# Substitutions in a minibinder against a rhodanese-like domain

The binder covers a patch of loops and helices on a rhodanese-like domain-containing protein from an Acidimicrobiales bacterium. This surface offers a charged stretch beside a proline, a hydrophobic loop near a tryptophan, and a helical face bearing tyrosine and leucine. The structures and binding outcomes described here are all computed predictions, not measurements.

Target sequence: MDTGGGGEPQLRVIDIRPRDDRERTGVIEGSEHIGQLVLEWRLDPDSGASEGTAAHLDDHLVIVCNQGYSSSLAAAQLQQLGFARATDLDGGIEGWIGHGLPVVPPPAAGGGHGAS

Starting binder, 93 residues: SMSTFERIEDFFDKFMDRNAPSPNSPDRIIRAYLAVNRILSRALLEAANSDDPAEVVRKAKAEVIEVLKKVDHPHAKRILEDLKDFDEFIKEL

Folding the sequences together gives this model.
């Protein structure tokens, strides 16, 4: 289906897990971290709390948790906000690893939210 | 060293993650979990702007209890037991 003006929608893989979990398993390369409790605020450009993480409504958002439980619910909530292409990673990071797919160490802690 | 906001967010995220219901759970559990998520999200933002973040977290715990005590299901009882961790966390704030 057409993606609208401005070219292709962005694919964003968003890991919502706590730091300890991301350090324990690694993360999907190129994924970004947005905590579960601030996810909607950080992605919604109208929230006042996006801090440069806002998404466009037509972006393809793939939400990642450990087992696919909280990410499935988070994706459904994002769809209710208008992010029609929000989805979860089936089986979470554990499913990803179980299919033999690679993980990398998470980026250095603490630096992401206050960029520039 | 973590800010107060970061400490509370880390604590709440871990609580939510370990208590997340299966997507196949009864609707009443899923709705209760989402209500808890909303309560803790508001509490996190409120605590960031409060002179007494411990009181904000204490009030959030009470609100979560009110939601969960109305749900007759073993998972809700498990979450209620897990809420005891809030007491020690509040003392550390």
């Amino acid at each position: 289906m057409d993606t609208g003006g401005g070219g292709e929608p962005q694919l964003r893989v968003i890991d919502i897990r706590p730091r300890d979990d991301r350090e324990r398993t690694g993360v999907i390369e190129g994924s970004e971290h947005i905590g579960q409790l601030v996810l909607e605020w950080r992605l919604d450009p109208d929230s006042g709390a996006s801090e440069g993480t806002a998404a466009h409504l037509d972006d393809h958002l793939v939400i990642v948790c450990n087992q696919g439980y909280s990410s499935s619910l988070a994706a459904a909530q994002l769809q209710q906000l208008g992010f029609a292409r929000a989805t979860d990673l089936d089986g979470g990071i554990e499913g990803w690893i179980g299919h033999g797919l690679p993980v990398v160490p998470p980026p250095a802690a603490g630096g992401g939210h206050g960029a520039s | 060293s973590m800010s107060t906001f970061e400490r509370i967010e880390d604590f709440f995220d871990k609580f939510m993650d370990r208590n997340a219901p299966s997507p196949n759970s009864p609707d009443r559990i899923i709705r209760a979990y989402l209500a808890v998520n909303r309560i803790l999200s508001r509490a996190l933002l409120e605590a960031a702007n409060s002179d007494d973040p411990a009181e904000v977290v204490r009030k959030a715990k009470a609100e979560v209890i009110e939601v969960l005590k109305k749900v007759d299901h073993p998972h809700a009882k498990r979450i209620l037991e897990d809420l005891k961790d809030f007491d020690e966390f509040i003392k550390e704030l």

The binder meets the target with two helices and the loop between them. Each round alters the parent sequence, meaning the best design so far.

## Round 1: M2P/D13E

With M2P/D13E, computed binding goes down. In the parent, Met2 grazes target Arg19 and Asp13 rests against target Pro18; the variant cannot be placed reliably on the target. Proline restricts the backbone and glutamate lengthens an interface side chain, so either could be responsible. Neither is kept.

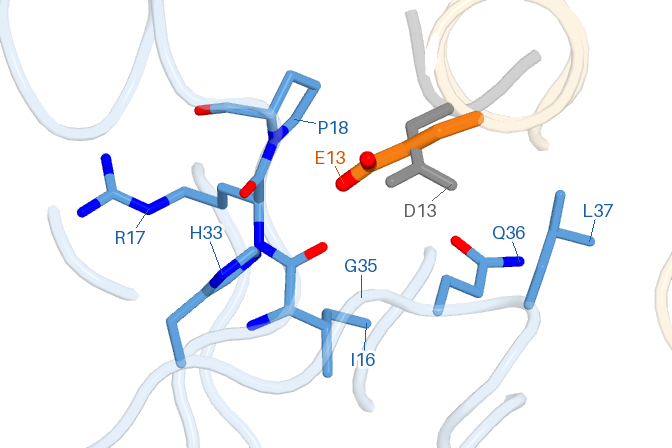
D13E, with the old side chain in gray, the new one in orange and target residues, including Pro18, Gln36 and Leu37, in blue. In every panel, a dashed line is a polar contact in that particular model; the description keeps to bonds found in a majority of the models.

## Round 2: F5M

F5M makes the design less likely to bind, by the model. Phe5, in the binder's first helix, only brushes target Val38, yet methionine leaves no dependable binding arrangement. An aromatic ring may suit this position better than a flexible chain, although so light a contact explains little. Phe5 stays.

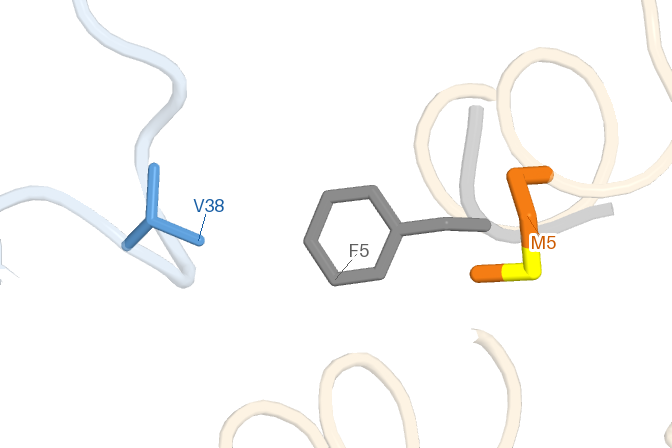
F5M beside target Val38.

## Round 3: D10E

Computed binding goes up with D10E. Asp10, in the first helix, has no consistent partner on the target, whereas the longer Glu10 comes near target Asp20. Like charges ordinarily repel, so this contact does not explain the gain, though it shows that the side chain now reaches the target. D10E enters the parent sequence.

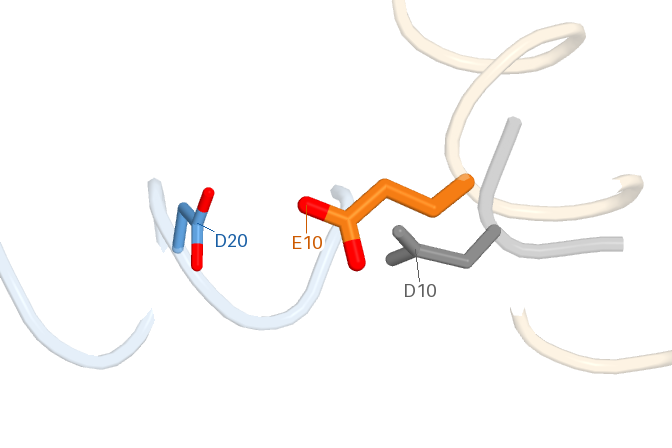
D10E beside target Asp20.

## Round 4: L44I

L44I lowers computed binding. Leu44, in the second helix, skims target Leu37 and Val38, and isoleucine packs against both. Binder Glu9 and Met16 also gain contacts with that loop, but binder Asn37 loses its hydrogen bond to target Gln36. The added packing may not repay the lost bond, and Leu44 is retained.

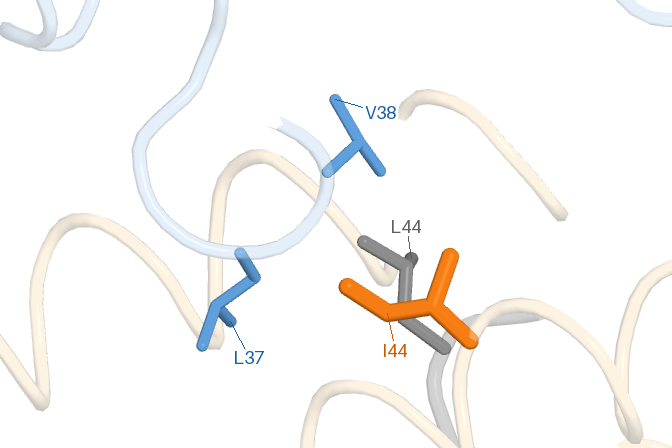
L44I with target Leu37 and Val38.

## Round 5: F5W/D17S

The F5W/D17S design is far more likely to bind, by the model. Trp5 lies against target Val38, which phenylalanine only grazed. Further along the first helix, Asp17 had placed a negative charge beside target Asp21; Ser17 instead hydrogen-bonds to that residue and contacts target Pro18. Binder Ala20 and Leu34 lose contact with target Ser70 and Gln77, respectively.

A larger ring and the exchange of repulsion for a hydrogen bond are both plausible benefits, and this round cannot separate them. Both substitutions are carried forward.

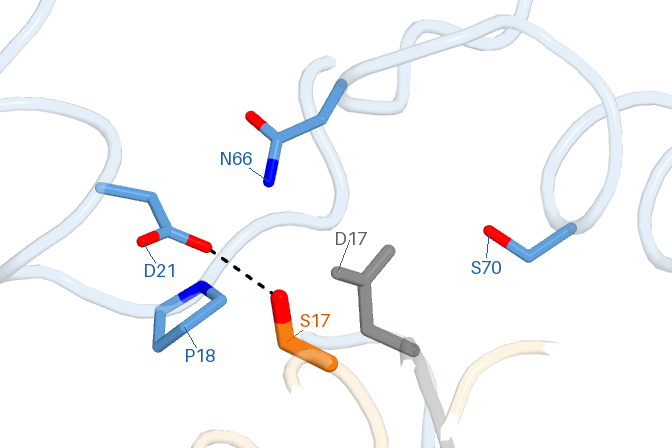
D17S among target Pro18, Asp21, Asn66 and Ser70.

## Round 6: F12D/S17A

Computed binding falls steeply with F12D/S17A. Binder Phe12 had covered target Leu37; Asp12 contacts target Gly35 and Leu37 and hydrogen-bonds to the backbone of Gln36 and Leu37. Ala17 still touches target Pro18 but has no hydroxyl to offer Asp21.

The whole binder shifts. Its Trp5 moves from target Val38 to Trp41 and Ala49, and its Glu10 loses contact with target Pro18 and a hydrogen bond to the Arg19 backbone. A charge against a hydrophobic surface, the missing serine bond, or both could be the cause. The parent is unchanged.

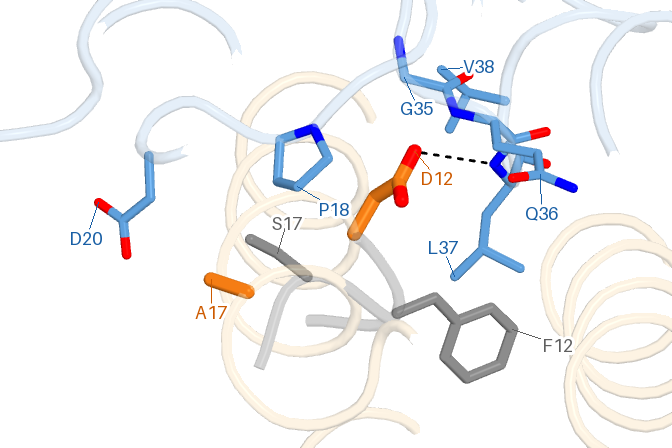
F12D/S17A, with the old binder overlaid on the new pose, near target Pro18, Asp20, Gln36 and Leu37.

## Round 7: I30V

I30V leaves computed binding about level. Ile30, in the second helix, touches target Tyr69 and Leu73. Valine, one carbon smaller, keeps only Leu73, while binder Leu44 gains contact with target Leu37. The Tyr69 contact seems either dispensable or compensated, and the parent keeps Ile30.

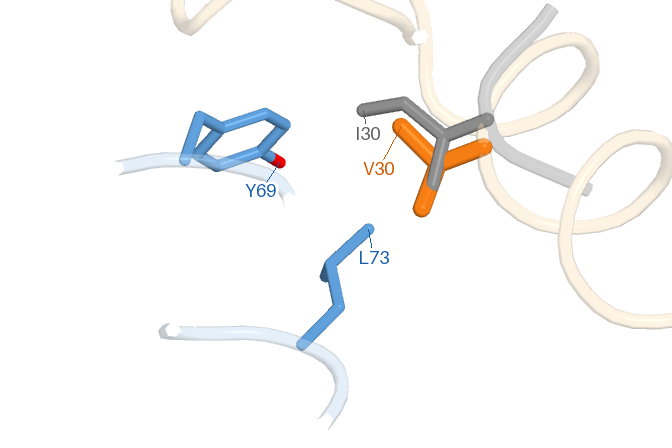
I30V with target Tyr69 and Leu73.

## Round 8: A47I

With A47I, the model finds the design more likely to bind. Neither side chain at this second-helix position makes lasting contact with the target, but binder Asn37 and Leu44 now both settle against target Leu37. The effect appears indirect: a larger hydrophobic residue may adjust packing within the binder and so alter how the helix is presented. A47I joins the parent sequence.

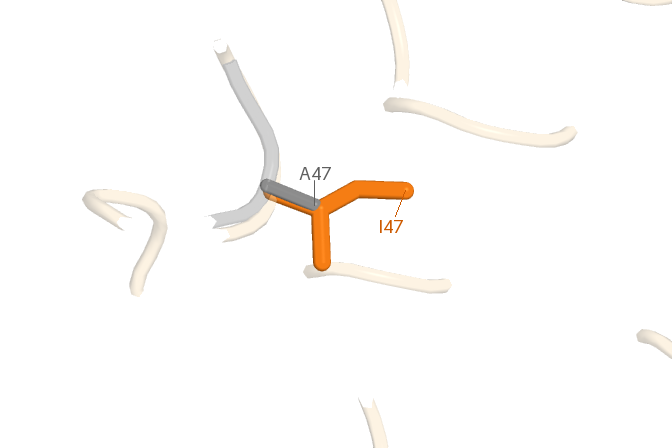
A47I, with no target residue near enough to be drawn.

## Round 9: E10Q

Computed binding goes down with E10Q. In the current parent, Glu10 lies against target Pro18 and Arg19 and hydrogen-bonds to the backbone of Arg19 and Asp20. Gln10 holds none of these contacts, and binder Lys14 stops packing against target Asp20.

Glutamine removes the like charge beside Asp20, but a carboxylate generally accepts hydrogen bonds more strongly than an amide. Since the shorter aspartate also does less well, the position seems to need both reach and charge. Glu10 remains.

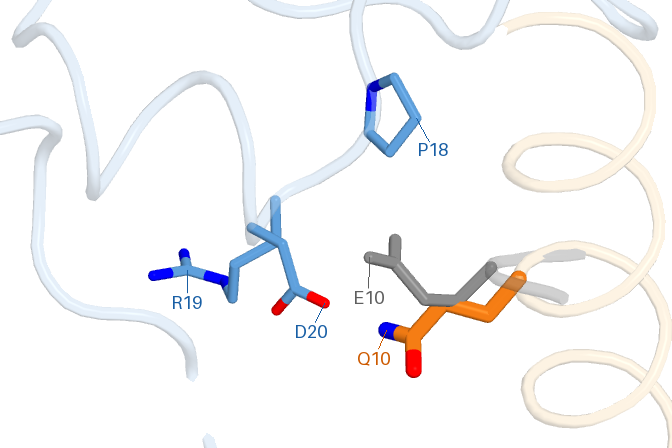
E10Q beside target Pro18, Arg19 and Asp20.

## Round 10: L44F

The L44F variant is less likely to bind, by the model. Leu44 contacts target Leu37, whereas Phe44 contacts Val38. Binder Trp5 loses target Val38 and binder Asn37 loses target Leu37, although binder Leu34 gains target Leu73. The ring may compete with Trp5 for space. Taken with L44I, this suggests that leucine's shape matters beyond its hydrophobicity, and it is kept.

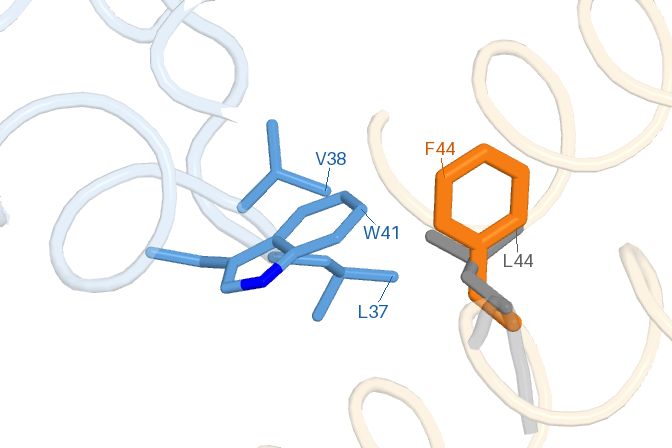
L44F with target Leu37, Val38 and Trp41.

## Round 11: P21S

P21S sends computed binding sharply down. Pro21, in the loop between the binder's first two helices, sits against target Leu73; with serine, the model finds no convincing complex. Proline supplies a nonpolar ring and a constrained backbone, and losing either could unsettle this part of the interface. The substitution is discarded.

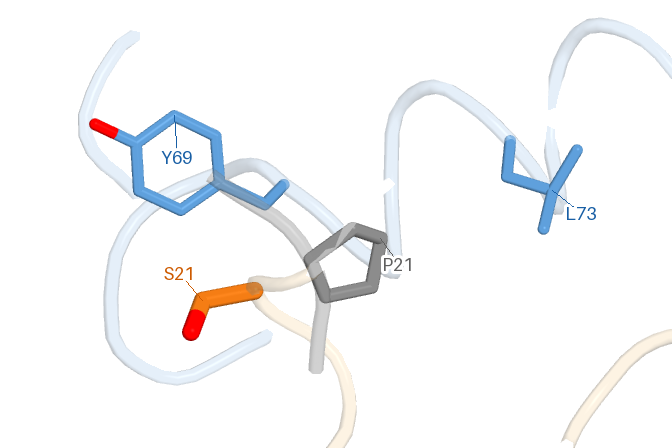
P21S near target Tyr69 and Leu73.

## Round 12: S22D

With S22D, the design is about as likely to bind as its parent, by the model. Ser22, in the same loop, lightly touches target Tyr69. Aspartate makes fuller contact, and binder Ala20 gains contact with target Ser70. These additions bring no clear advantage, so Ser22 stays.

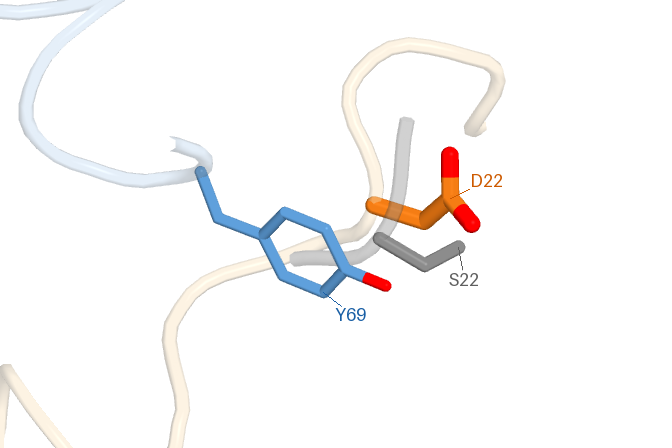
S22D beside target Tyr69.

## Round 13: E9R

Computed binding drops a long way with E9R. Glu9, in the first helix, has only glancing contact with target Gly35 and Val38, and the arginine variant has no reliable placement. Those light contacts do not account for so large a loss. The reversed charge or added bulk may disturb the interface or the binder itself. Glu9 is retained.

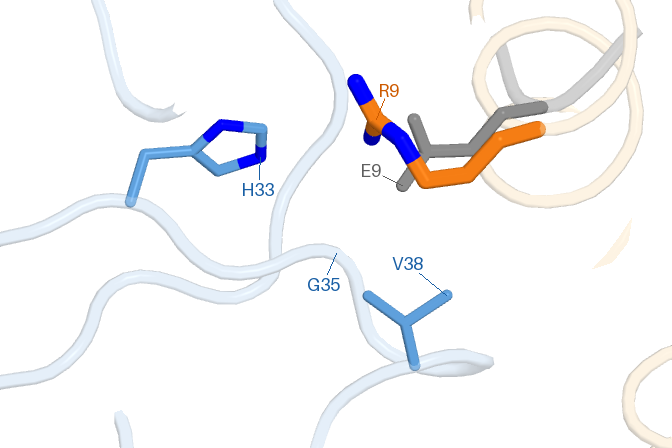
E9R near target His33, Gly35 and Val38.

## Round 14: M2D/A20F

M2D/A20F makes binding less likely in the model. In this parent, Met2 rests on target Arg19 and Ala20 brushes target Ser70. Neither replacement holds a steady contact, so Asp2 forms no salt bridge with the arginine.

Binder Trp5 gains target Trp41, but binder Met16 leaves target Leu37. The hydrogen bonds from binder Glu10 to the target Asp20 backbone and from binder Asn37 to target Gln36 also disappear. These losses may explain the decline, but cannot be assigned to one substitution. Both are dropped.

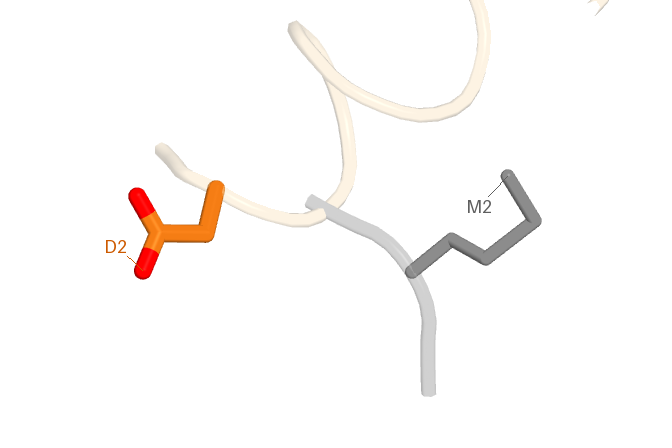
M2D, with the old binder overlaid on the new pose and no target residue close enough to draw.

## Round 15: W5F

Computed binding is little changed by W5F, which restores the starting residue. Trp5 packs against target Val38, while Phe5 only skims Val38 and Arg42. Binder Glu9 gains contact with target Val38, and binder Ile30 with target Tyr69. Tryptophan is thus dispensable in this background, which suggests that D17S supplied most of the gain in round 5. The parent keeps Trp5.

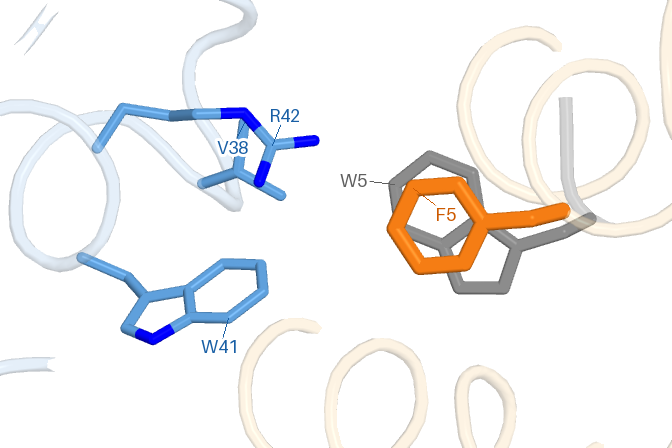
W5F with target Val38, Trp41 and Arg42.

## Round 16: N37H

N37H holds computed binding roughly steady. Asn37, in the binder's second helix, hydrogen-bonds to target Gln36 and touches target Leu37. Histidine packs against both and bonds to the Gln36 backbone, apparently filling much the same polar role. Asn37 stays.

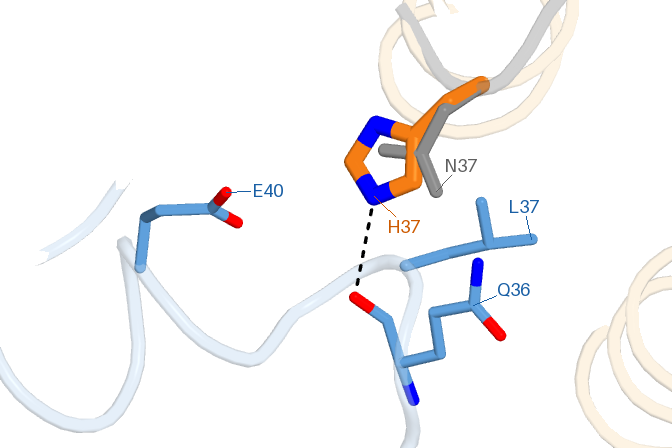
N37H with target Gln36, Leu37 and Glu40.

## The resulting design: F5W/D10E/D17S/A47I

The best design is the parent established in round 8. By the model, it is far more likely to bind than the starting sequence, and its interface is predicted with confidence.

Final sequence: SMSTWERIEEFFDKFMSRNAPSPNSPDRIIRAYLAVNRILSRALLEIANSDDPAEVVRKAKAEVIEVLKKVDHPHAKRILEDLKDFDEFIKEL

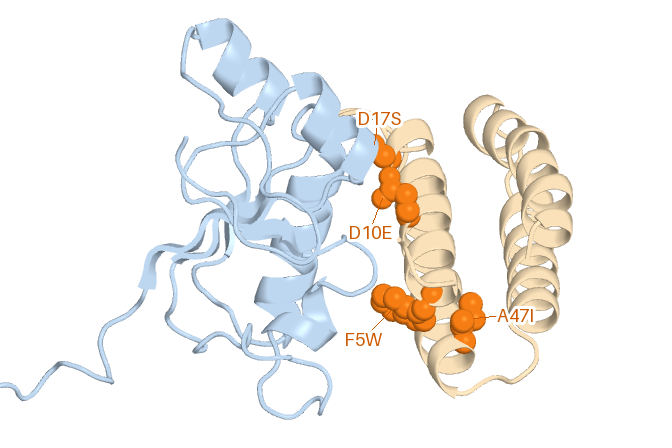
The final complex, with the target in pale blue, the binder in pale orange and the side chains that differ from the start as orange spheres.

## What the target wants from a binder

Along the target stretch from Pro18 to Asp21, the predictions favor carefully placed polar groups. Binder position 17 suits a small hydrogen-bond donor facing Asp21, position 10 suits a glutamate that reaches the backbone, and Lys14 supplies a salt bridge to Asp20. An acid near this acidic patch appears worthwhile where it can also form hydrogen bonds.

Around target Leu37, the favored design gathers hydrophobic Phe12, Met16, Leu40 and Leu44. Binder Tyr33 and Asn37 hydrogen-bond to target Gln36, with histidine an acceptable replacement for the asparagine, and binder Ser41 bonds to the Leu37 backbone. Phenylalanine or tryptophan serves at position 5, and isoleucine at 47 seems to help indirectly. Against target Leu73, the predictions favor proline at binder position 21 and accept isoleucine or valine at 30.

The predictions argue most strongly against serine at 21, arginine at 9 and the F12D/S17A pair. They also disfavor methionine at 5, a shorter or neutral residue at 10, isoleucine or phenylalanine at 44, and the pairs M2P/D13E and M2D/A20F.